Engineer: The target is a DUF722 domain-containing protein from Weissella confusa: MEDIGLADKVDRLLRDYFDGTMDKQIKAREMYLKFHNDVDENVGGGRAQYKFNNAVESQMITLEQDFELRELNHNKMIVEMWLNGLGQDEYDVLDMHYGMRYTWYKIALELNKSVTALQRWKREFKSSVSHYVDL

The starting minibinder is: DEDAEEYQRLRSEEREAIKQAKREILEAAGNPEALKEAAEKAEGVKEKFDEALDAWFERVMSRQ

The two are predicted to dock like this:
Amino acid sequence: MEDIGLADKVDRLLRDYFDGTMDKQIKAREMYLKFHNDVDENVGGGRAQYKFNNAVESQMITLEQDFELRELNHNKMIVEMWLNGLGQDEYDVLDMHYGMRYTWYKIALELNKSVTALQRWKREFKSSVSHYVDL
Amino acid sequence: DEDAEEYQRLRSEEREAIKQAKREILEAAGNPEALKEAAEKAEGVKEKFDEALDAWFERVMSRQ
């Protein structure tokens, strides 16, 4: 059983990384920032006060979306840093569990390993990653 | 250990700088020149921390 909070966040990061959700979230925010900046810069007209109020709101929304994108990019880089230090078997364990949704029993059979050893290794890996994530 | 502490310090400094950038944008209400300056400073903050975090990752990854 995993600790509530940091363990759940690391599980979510790994799942999002391996199933492509994190990349989709990054792309969505990149597209928003691209289209928002292009469209709003062309807005003008005779209502200068309305345009200025929209400009402040637009800058705040852009900064908030950029902040979320930066958090996603930093978390992705942390995950990739830890994955880069793994051997192929260890990488495959994470891909099978988080990306393919295999149970630990199925992974143990595929790799001829103990379920207990895999789960202990997984907990240690997640503990290491947790030092680099918030809360 | 020291790598994790440095990373968390950089991220904390970045978050505080972004909070300050948000305050400056809000305080620029009613002043288009101040808004433009606040937005430019926010871009500078982002560039500064992009460089610092990239350097951190390069150092840590080179030791693996």

Analyst: All structures and binding outcomes here are computed predictions, not measurements.

Engineer: Ala4, in the binder's first helix, rests against the target's His131 and Tyr132. Is p.Ala4Asp harmful or helpful?

Analyst: Very harmful, according to the prediction. The binder no longer settles into a reliable position, so there are no new contacts to interpret. A short, charged side chain may be costly to bury against these aromatic rings.

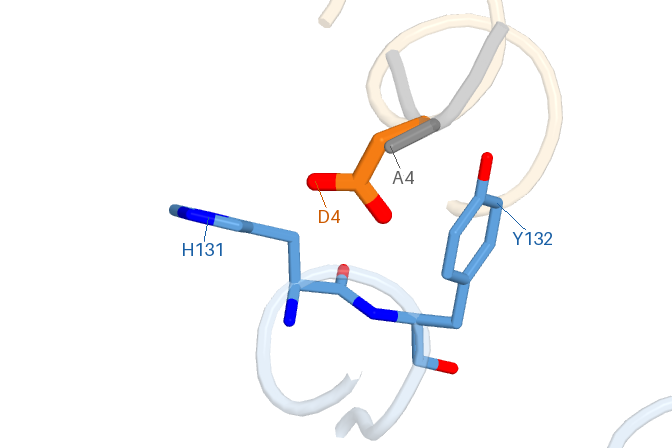
Close-up of p.Ala4Asp, with the old side chain in gray, the new one in orange, and target His131 and Tyr132 in blue. Only one of the repeated predictions is pictured each time, with dashes for its possible hydrogen bonds; a bond that most other predictions lack is treated as absent in the text.

Engineer: Binder Arg11 forms a salt bridge with target Glu71, and both touches and hydrogen-bonds to target His74. What happens to binding in the p.Arg11His variant?

Analyst: It likely stays put. Histidine gives up His74 but lies against Glu71 and hydrogen-bonds to it, which may be an adequate substitute for the salt bridge. The baseline keeps arginine.

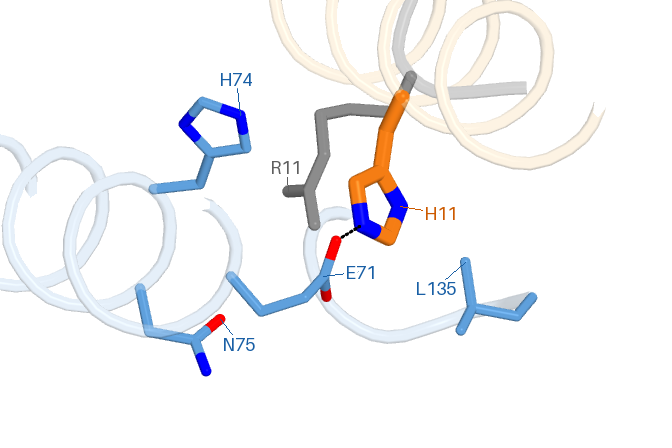
The p.Arg11His change beside target Glu71, His74, Asn75 and Leu135.

Engineer: Binder Arg15 leans on the target's Phe67 and pairs with its Glu71 and Asp134. Tell me if p.Arg15Lys compromises binding.

Analyst: No, predicted binding is intact. Lysine only grazes Glu71, losing both salt bridges and the Phe67 contact. Those interactions seem to add little, perhaps because water competes for the charges. With no gain, the change is left out.

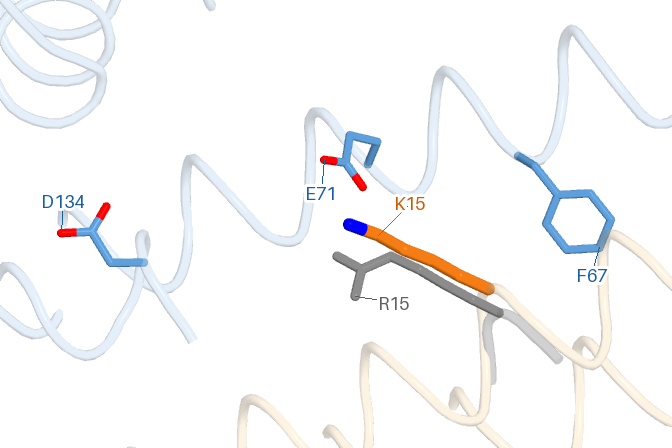
The p.Arg15Lys change with target Phe67, Glu71 and Asp134.

Engineer: In the binder's second helix, Phe57 covers target Met77, Ile78 and Met81. Could p.Phe57Ile weaken the interaction with the target?

Analyst: Yes, it likely weakens it. Isoleucine reaches only Met77, and probably fills this hydrophobic patch less well than a broad ring. That is a partial explanation, since Phe57 also loses Ile78 and Met81 in the previous two variants without evident cost.

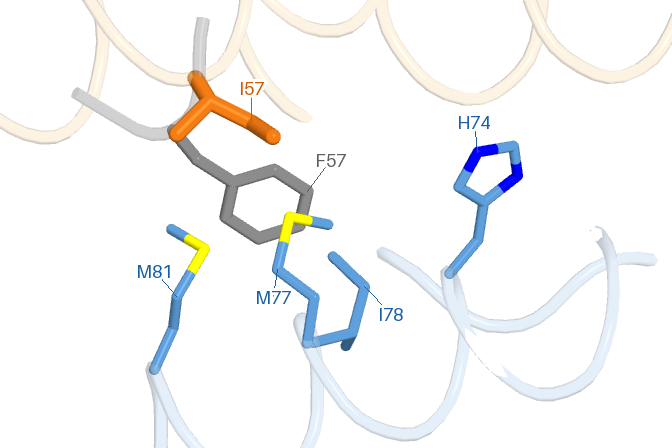
The p.Phe57Ile change with target His74, Met77, Ile78 and Met81.

Engineer: Binder Tyr7 sits against target Ile78 and Tyr132. What is the net effect on binding when the baseline is altered to give the p.Tyr7Glu variant?

Analyst: A large net loss in predicted binding. Glutamate hardly reaches either residue, and binder Gln8 loses its hydrogen bond to the Tyr132 backbone. Trading a ring for a charge probably loosens this end of the helix, despite new contacts farther along it.

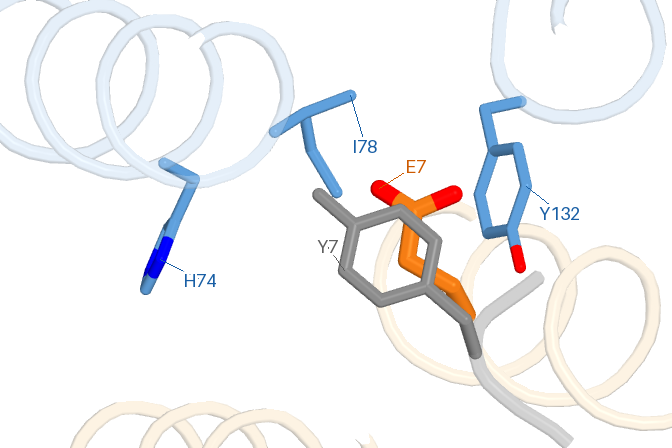
The p.Tyr7Glu change near target His74, Ile78 and Tyr132.

Engineer: Back at binder Ala4, which touches target His131 and Tyr132, is p.Ala4Glu harmful or helpful?

Analyst: Harmful in the prediction, though less so than aspartate. Glutamate still contacts both rings. Its longer chain may hold the charge farther out, but both results suggest that this spot suits a small, nonpolar residue better than an acid.

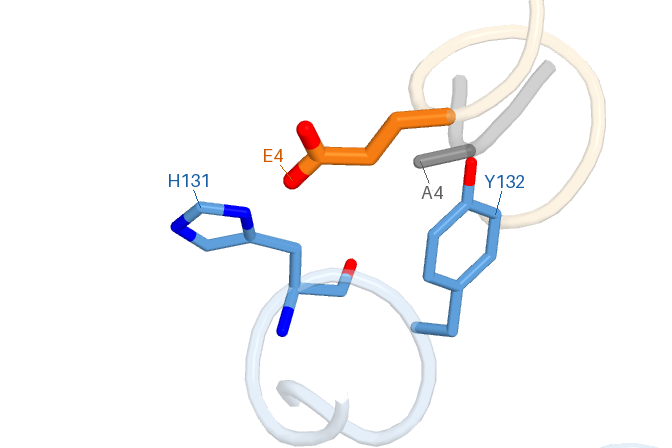
The p.Ala4Glu change beside target His131 and Tyr132.

Engineer: Met61, late in the binder's second helix, touches target Met81. What happens to binding in the p.Met61Thr variant?

Analyst: It is expected to hold steady. Threonine still reaches Met81, so a long side chain seems unnecessary at this edge of the hydrophobic patch. The baseline retains methionine.

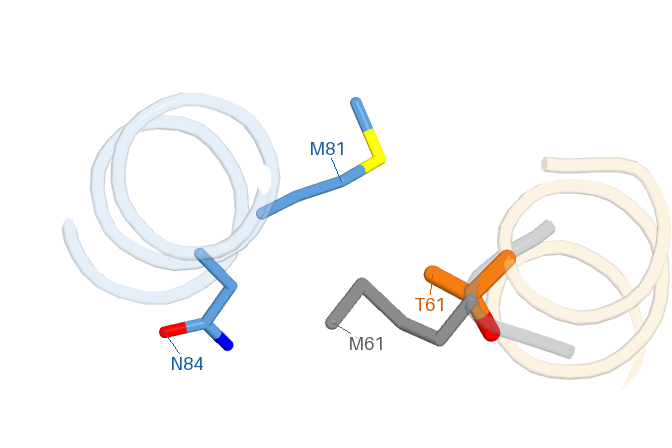
The p.Met61Thr change with target Met81 and Asn84.

Engineer: Binder Asp50 makes a salt bridge with target Arg70. Tell me if p.Asp50Asn compromises binding.

Analyst: No, modelled binding is preserved. Asparagine has nearly the same shape and hydrogen-bonds to Arg70, so a neutral polar partner appears sufficient. Aspartate stays in the baseline.

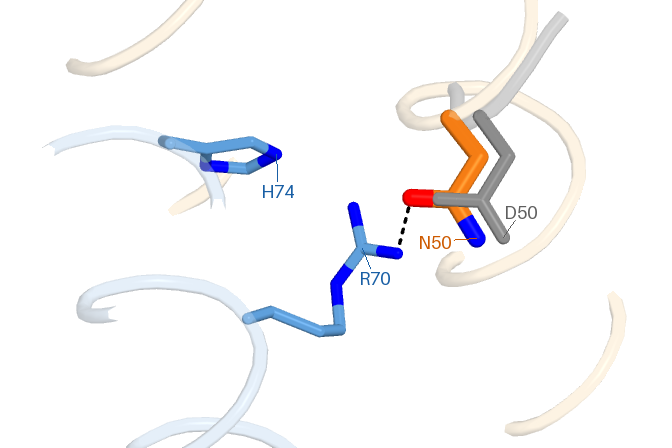
The p.Asp50Asn change near target Arg70 and His74.

Engineer: Returning to binder Tyr7 and its contacts with target Ile78 and Tyr132, does p.Tyr7Ala weaken binding?

Analyst: Yes, predicted binding falls sharply. Alanine makes no lasting contact, and binder Gln8 again loses its bond to the Tyr132 backbone. Since alanine adds no charge, the missing ring is the likeliest problem shared by both changes at this position.

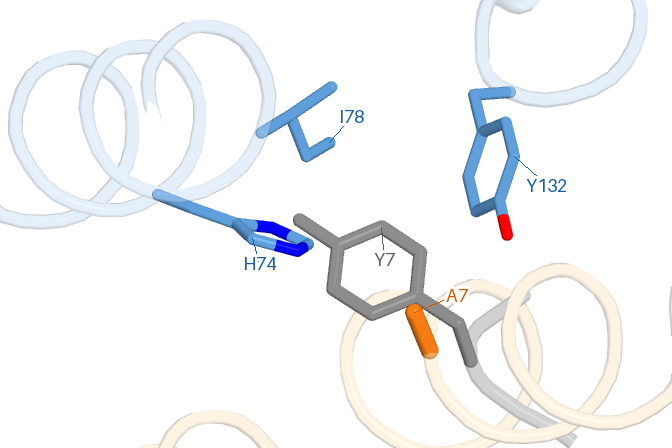
The p.Tyr7Ala change with target His74, Ile78 and Tyr132.

Engineer: Leu53, in the binder's second helix, lies against target His74. Is p.Leu53Phe harmful or helpful?

Analyst: Helpful, the prediction says. Phenylalanine keeps His74 and also reaches target Met77. Nearby, binder Trp56 gains Met77, while it and binder Phe57 lose target Ile78. The larger, flat ring plausibly fits better over the histidine and its hydrophobic surroundings. This variant replaces the starting design as the baseline.

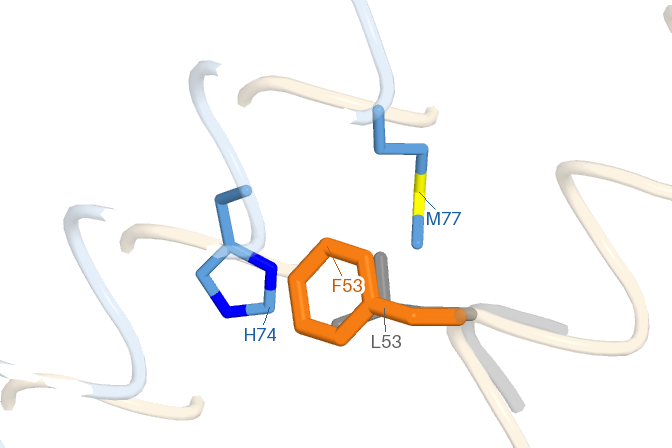
The p.Leu53Phe change beside target His74 and Met77.

Engineer: Binder Gln8 hydrogen-bonds to the target backbone at His131 and Tyr132. What happens to binding in the p.Gln8Lys variant?

Analyst: It is predicted to stay level. Lysine keeps the His131 bond and drops the one to Tyr132, while pairing with target Asp134 and touching target Leu135. The gains may simply offset the loss, and the baseline keeps glutamine.

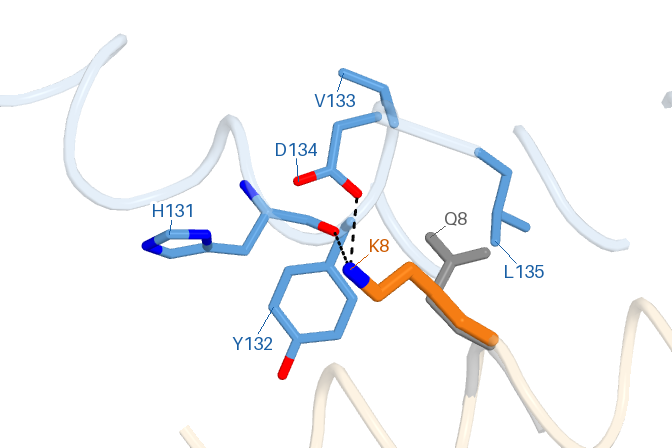
The p.Gln8Lys change with target His131, Tyr132, Asp134 and Leu135.

Engineer: In this baseline, binder Arg11 pairs with target Glu71 and rests on target His74. Tell me if p.Arg11Lys compromises binding.

Analyst: No, computed binding is intact. Lysine preserves the salt bridge and hydrogen-bonds to His74, although binder Glu14 loses its hold on that histidine. As with p.Arg11His, a polar partner for Glu71 seems enough. Arginine remains.

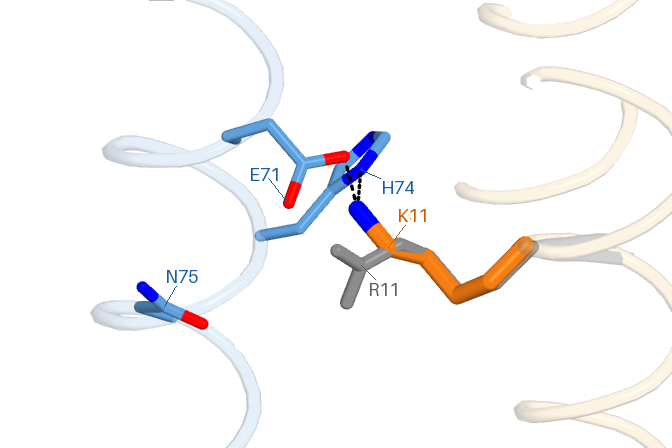
The p.Arg11Lys change near target Glu71, His74 and Asn75.

Engineer: Gln64, at the binder's C-terminal tip, hydrogen-bonds to target Asn84. Could p.Gln64Ile weaken the interaction with the target?

Analyst: Yes, it is expected to weaken it. The isoleucine side chain cannot form that bond and finds no stable contact. Binder Glu14 also packs less against target His74, and binder Phe53 loses target Met77. The polar tip may help hold the end of the helix in place.

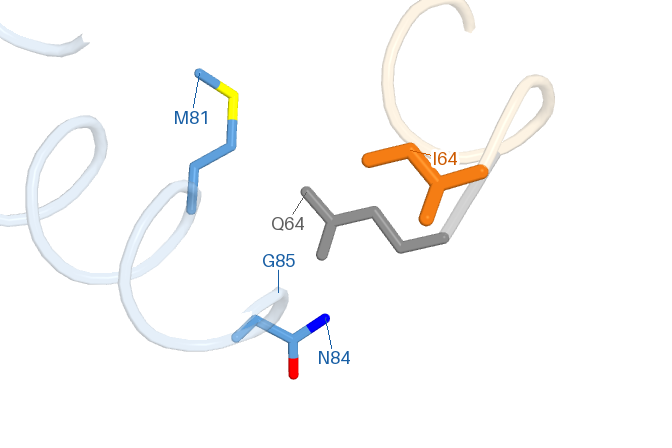
The p.Gln64Ile change with target Met81, Asn84 and Gly85.

Engineer: Binder Lys22, in the first helix, runs along the target's Met60 and Leu63 and pairs with its Glu64. What is the net effect on binding of p.Lys22Arg?

Analyst: A predicted net loss. Arginine has the same charge but retains only Met60, and binder Gln64 loses its bond to target Asn84. Lysine's slim chain and compact tip probably fit this site better than arginine's broad head.

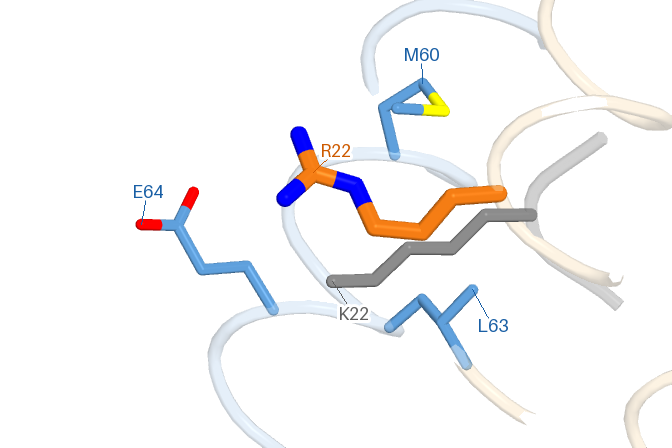
The p.Lys22Arg change beside target Met60, Leu63 and Glu64.

Engineer: Gly30, in the loop between the binder's helices, just brushes target Phe52. Does p.Gly30Lys weaken binding?

Analyst: No, binding looks unaffected in the prediction. Lysine also only skims Phe52, which suggests that its side chain lies mostly outside the interface. The baseline keeps glycine.

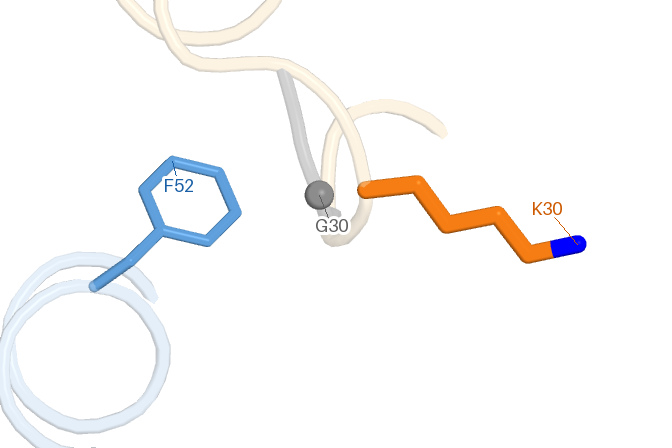
The p.Gly30Lys change near target Phe52.

Engineer: Ile18, in the binder's first helix, contacts target Phe67. Is p.Ile18Tyr harmful or helpful?

Analyst: Helpful, as modelled. Tyrosine spreads across the target's Leu63, Phe67 and Arg70 and hydrogen-bonds to its Asp66. A ring with a polar tip seems well matched to this hydrophobic patch bordered by charges. Some packing elsewhere drops away, including that of binder Phe53 on target Met77. This variant becomes the baseline, carrying both Tyr18 and Phe53.

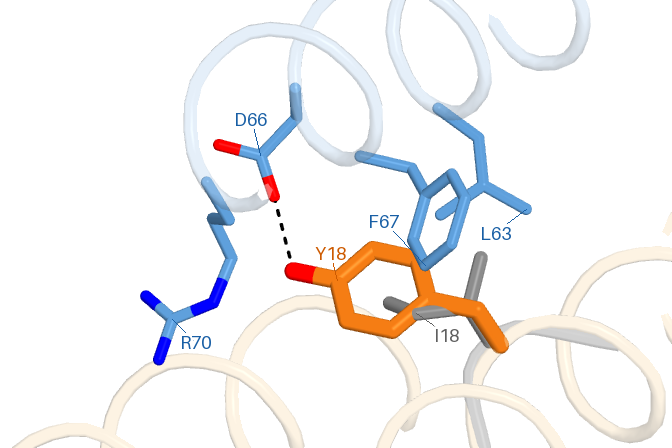
The p.Ile18Tyr change with target Leu63, Asp66, Phe67 and Arg70.

Engineer: Binder Lys46, in the second helix, now makes only glancing contact with target Asp66 and Arg70. What happens to binding in the p.Lys46Ser variant?

Analyst: Predicted binding stays about the same. Serine touches Arg70, while binder Ala39 and Met61 pick up target Gln59 and Met81, respectively. Lysine probably contributes little in this baseline, so shortening it costs little. The change is not carried forward.

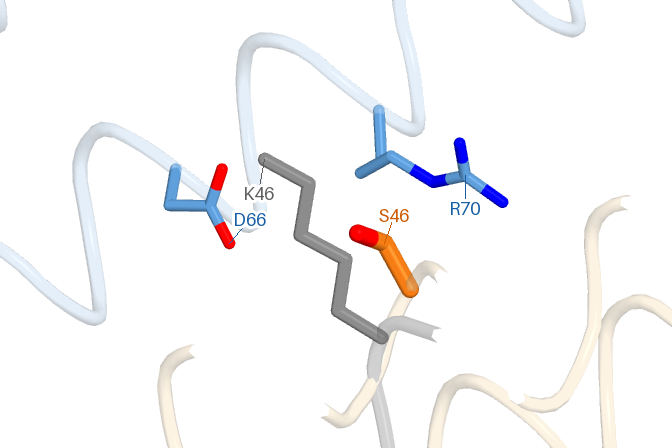
The p.Lys46Ser change beside target Asp66 and Arg70.

Engineer: Binder Tyr18 lies across the target's Leu63, Phe67 and Arg70 and bonds to its Asp66. Tell me if p.Tyr18Met compromises binding.

Analyst: Yes, predicted binding is compromised. Methionine keeps Leu63 and Phe67 but loses Arg70 and the Asp66 hydrogen bond. Like isoleucine, it seems to serve only the hydrophobic part of the site, though these variants do not separate the value of tyrosine's ring from that of its hydroxyl.

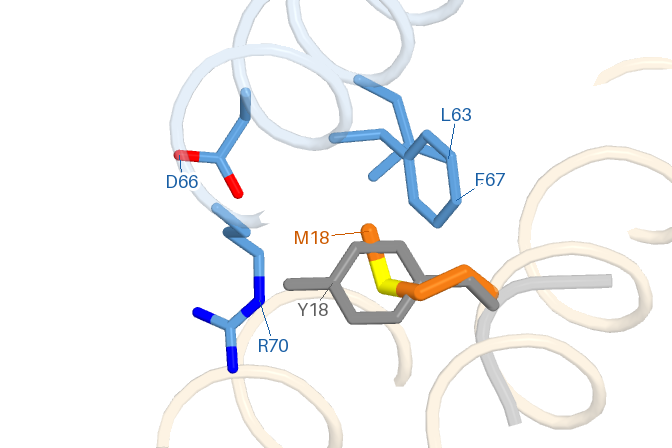
The p.Tyr18Met change with target Leu63, Asp66, Phe67 and Arg70.

Engineer: Which design is best overall?

Analyst: It is p.Ile18Tyr/p.Leu53Phe, predicted to bind far better than the starting design: DEDAEEYQRLRSEEREAYKQAKREILEAAGNPEALKEAAEKAEGVKEKFDEAFDAWFERVMSRQ

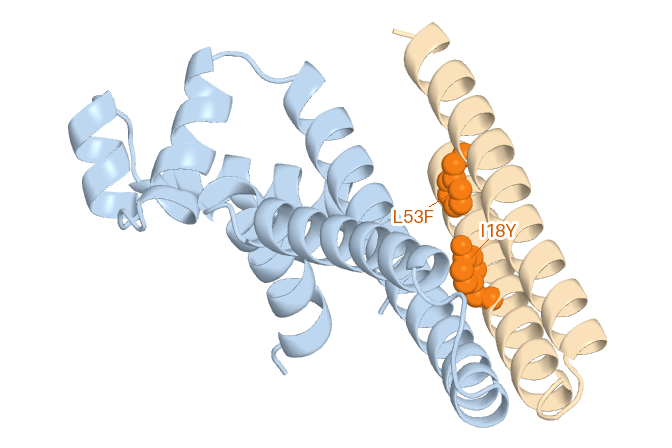
The final complex, with the target in pale blue, the binder in pale orange, and the p.Ile18Tyr/p.Leu53Phe side chains as orange spheres.

Engineer: What does this target want from a binder?

Analyst: The predictions favor aromatic side chains along its helical face. On the binder, that means Tyr7 against target Ile78 and Tyr132, Tyr18 over target Leu63, Phe67 and Arg70 with a bond to Asp66, Phe53 on target His74, and Phe57 on target Met77 and Met81. Binder Trp56 shares that last patch, but no variant tests it.

They also favor a small Ala4 against target His131 and Tyr132, Lys22 reaching target Glu64, and a polar Gln64 for target Asn84. Binder positions 8, 11, 15, 30, 46, 50 and 61 tolerate the individual changes tried, even some that remove salt bridges. What the predictions discourage in the binder is an acid at position 4, arginine at 22, isoleucine at 64, and giving up the ring at 18, 57 or, above all, 7.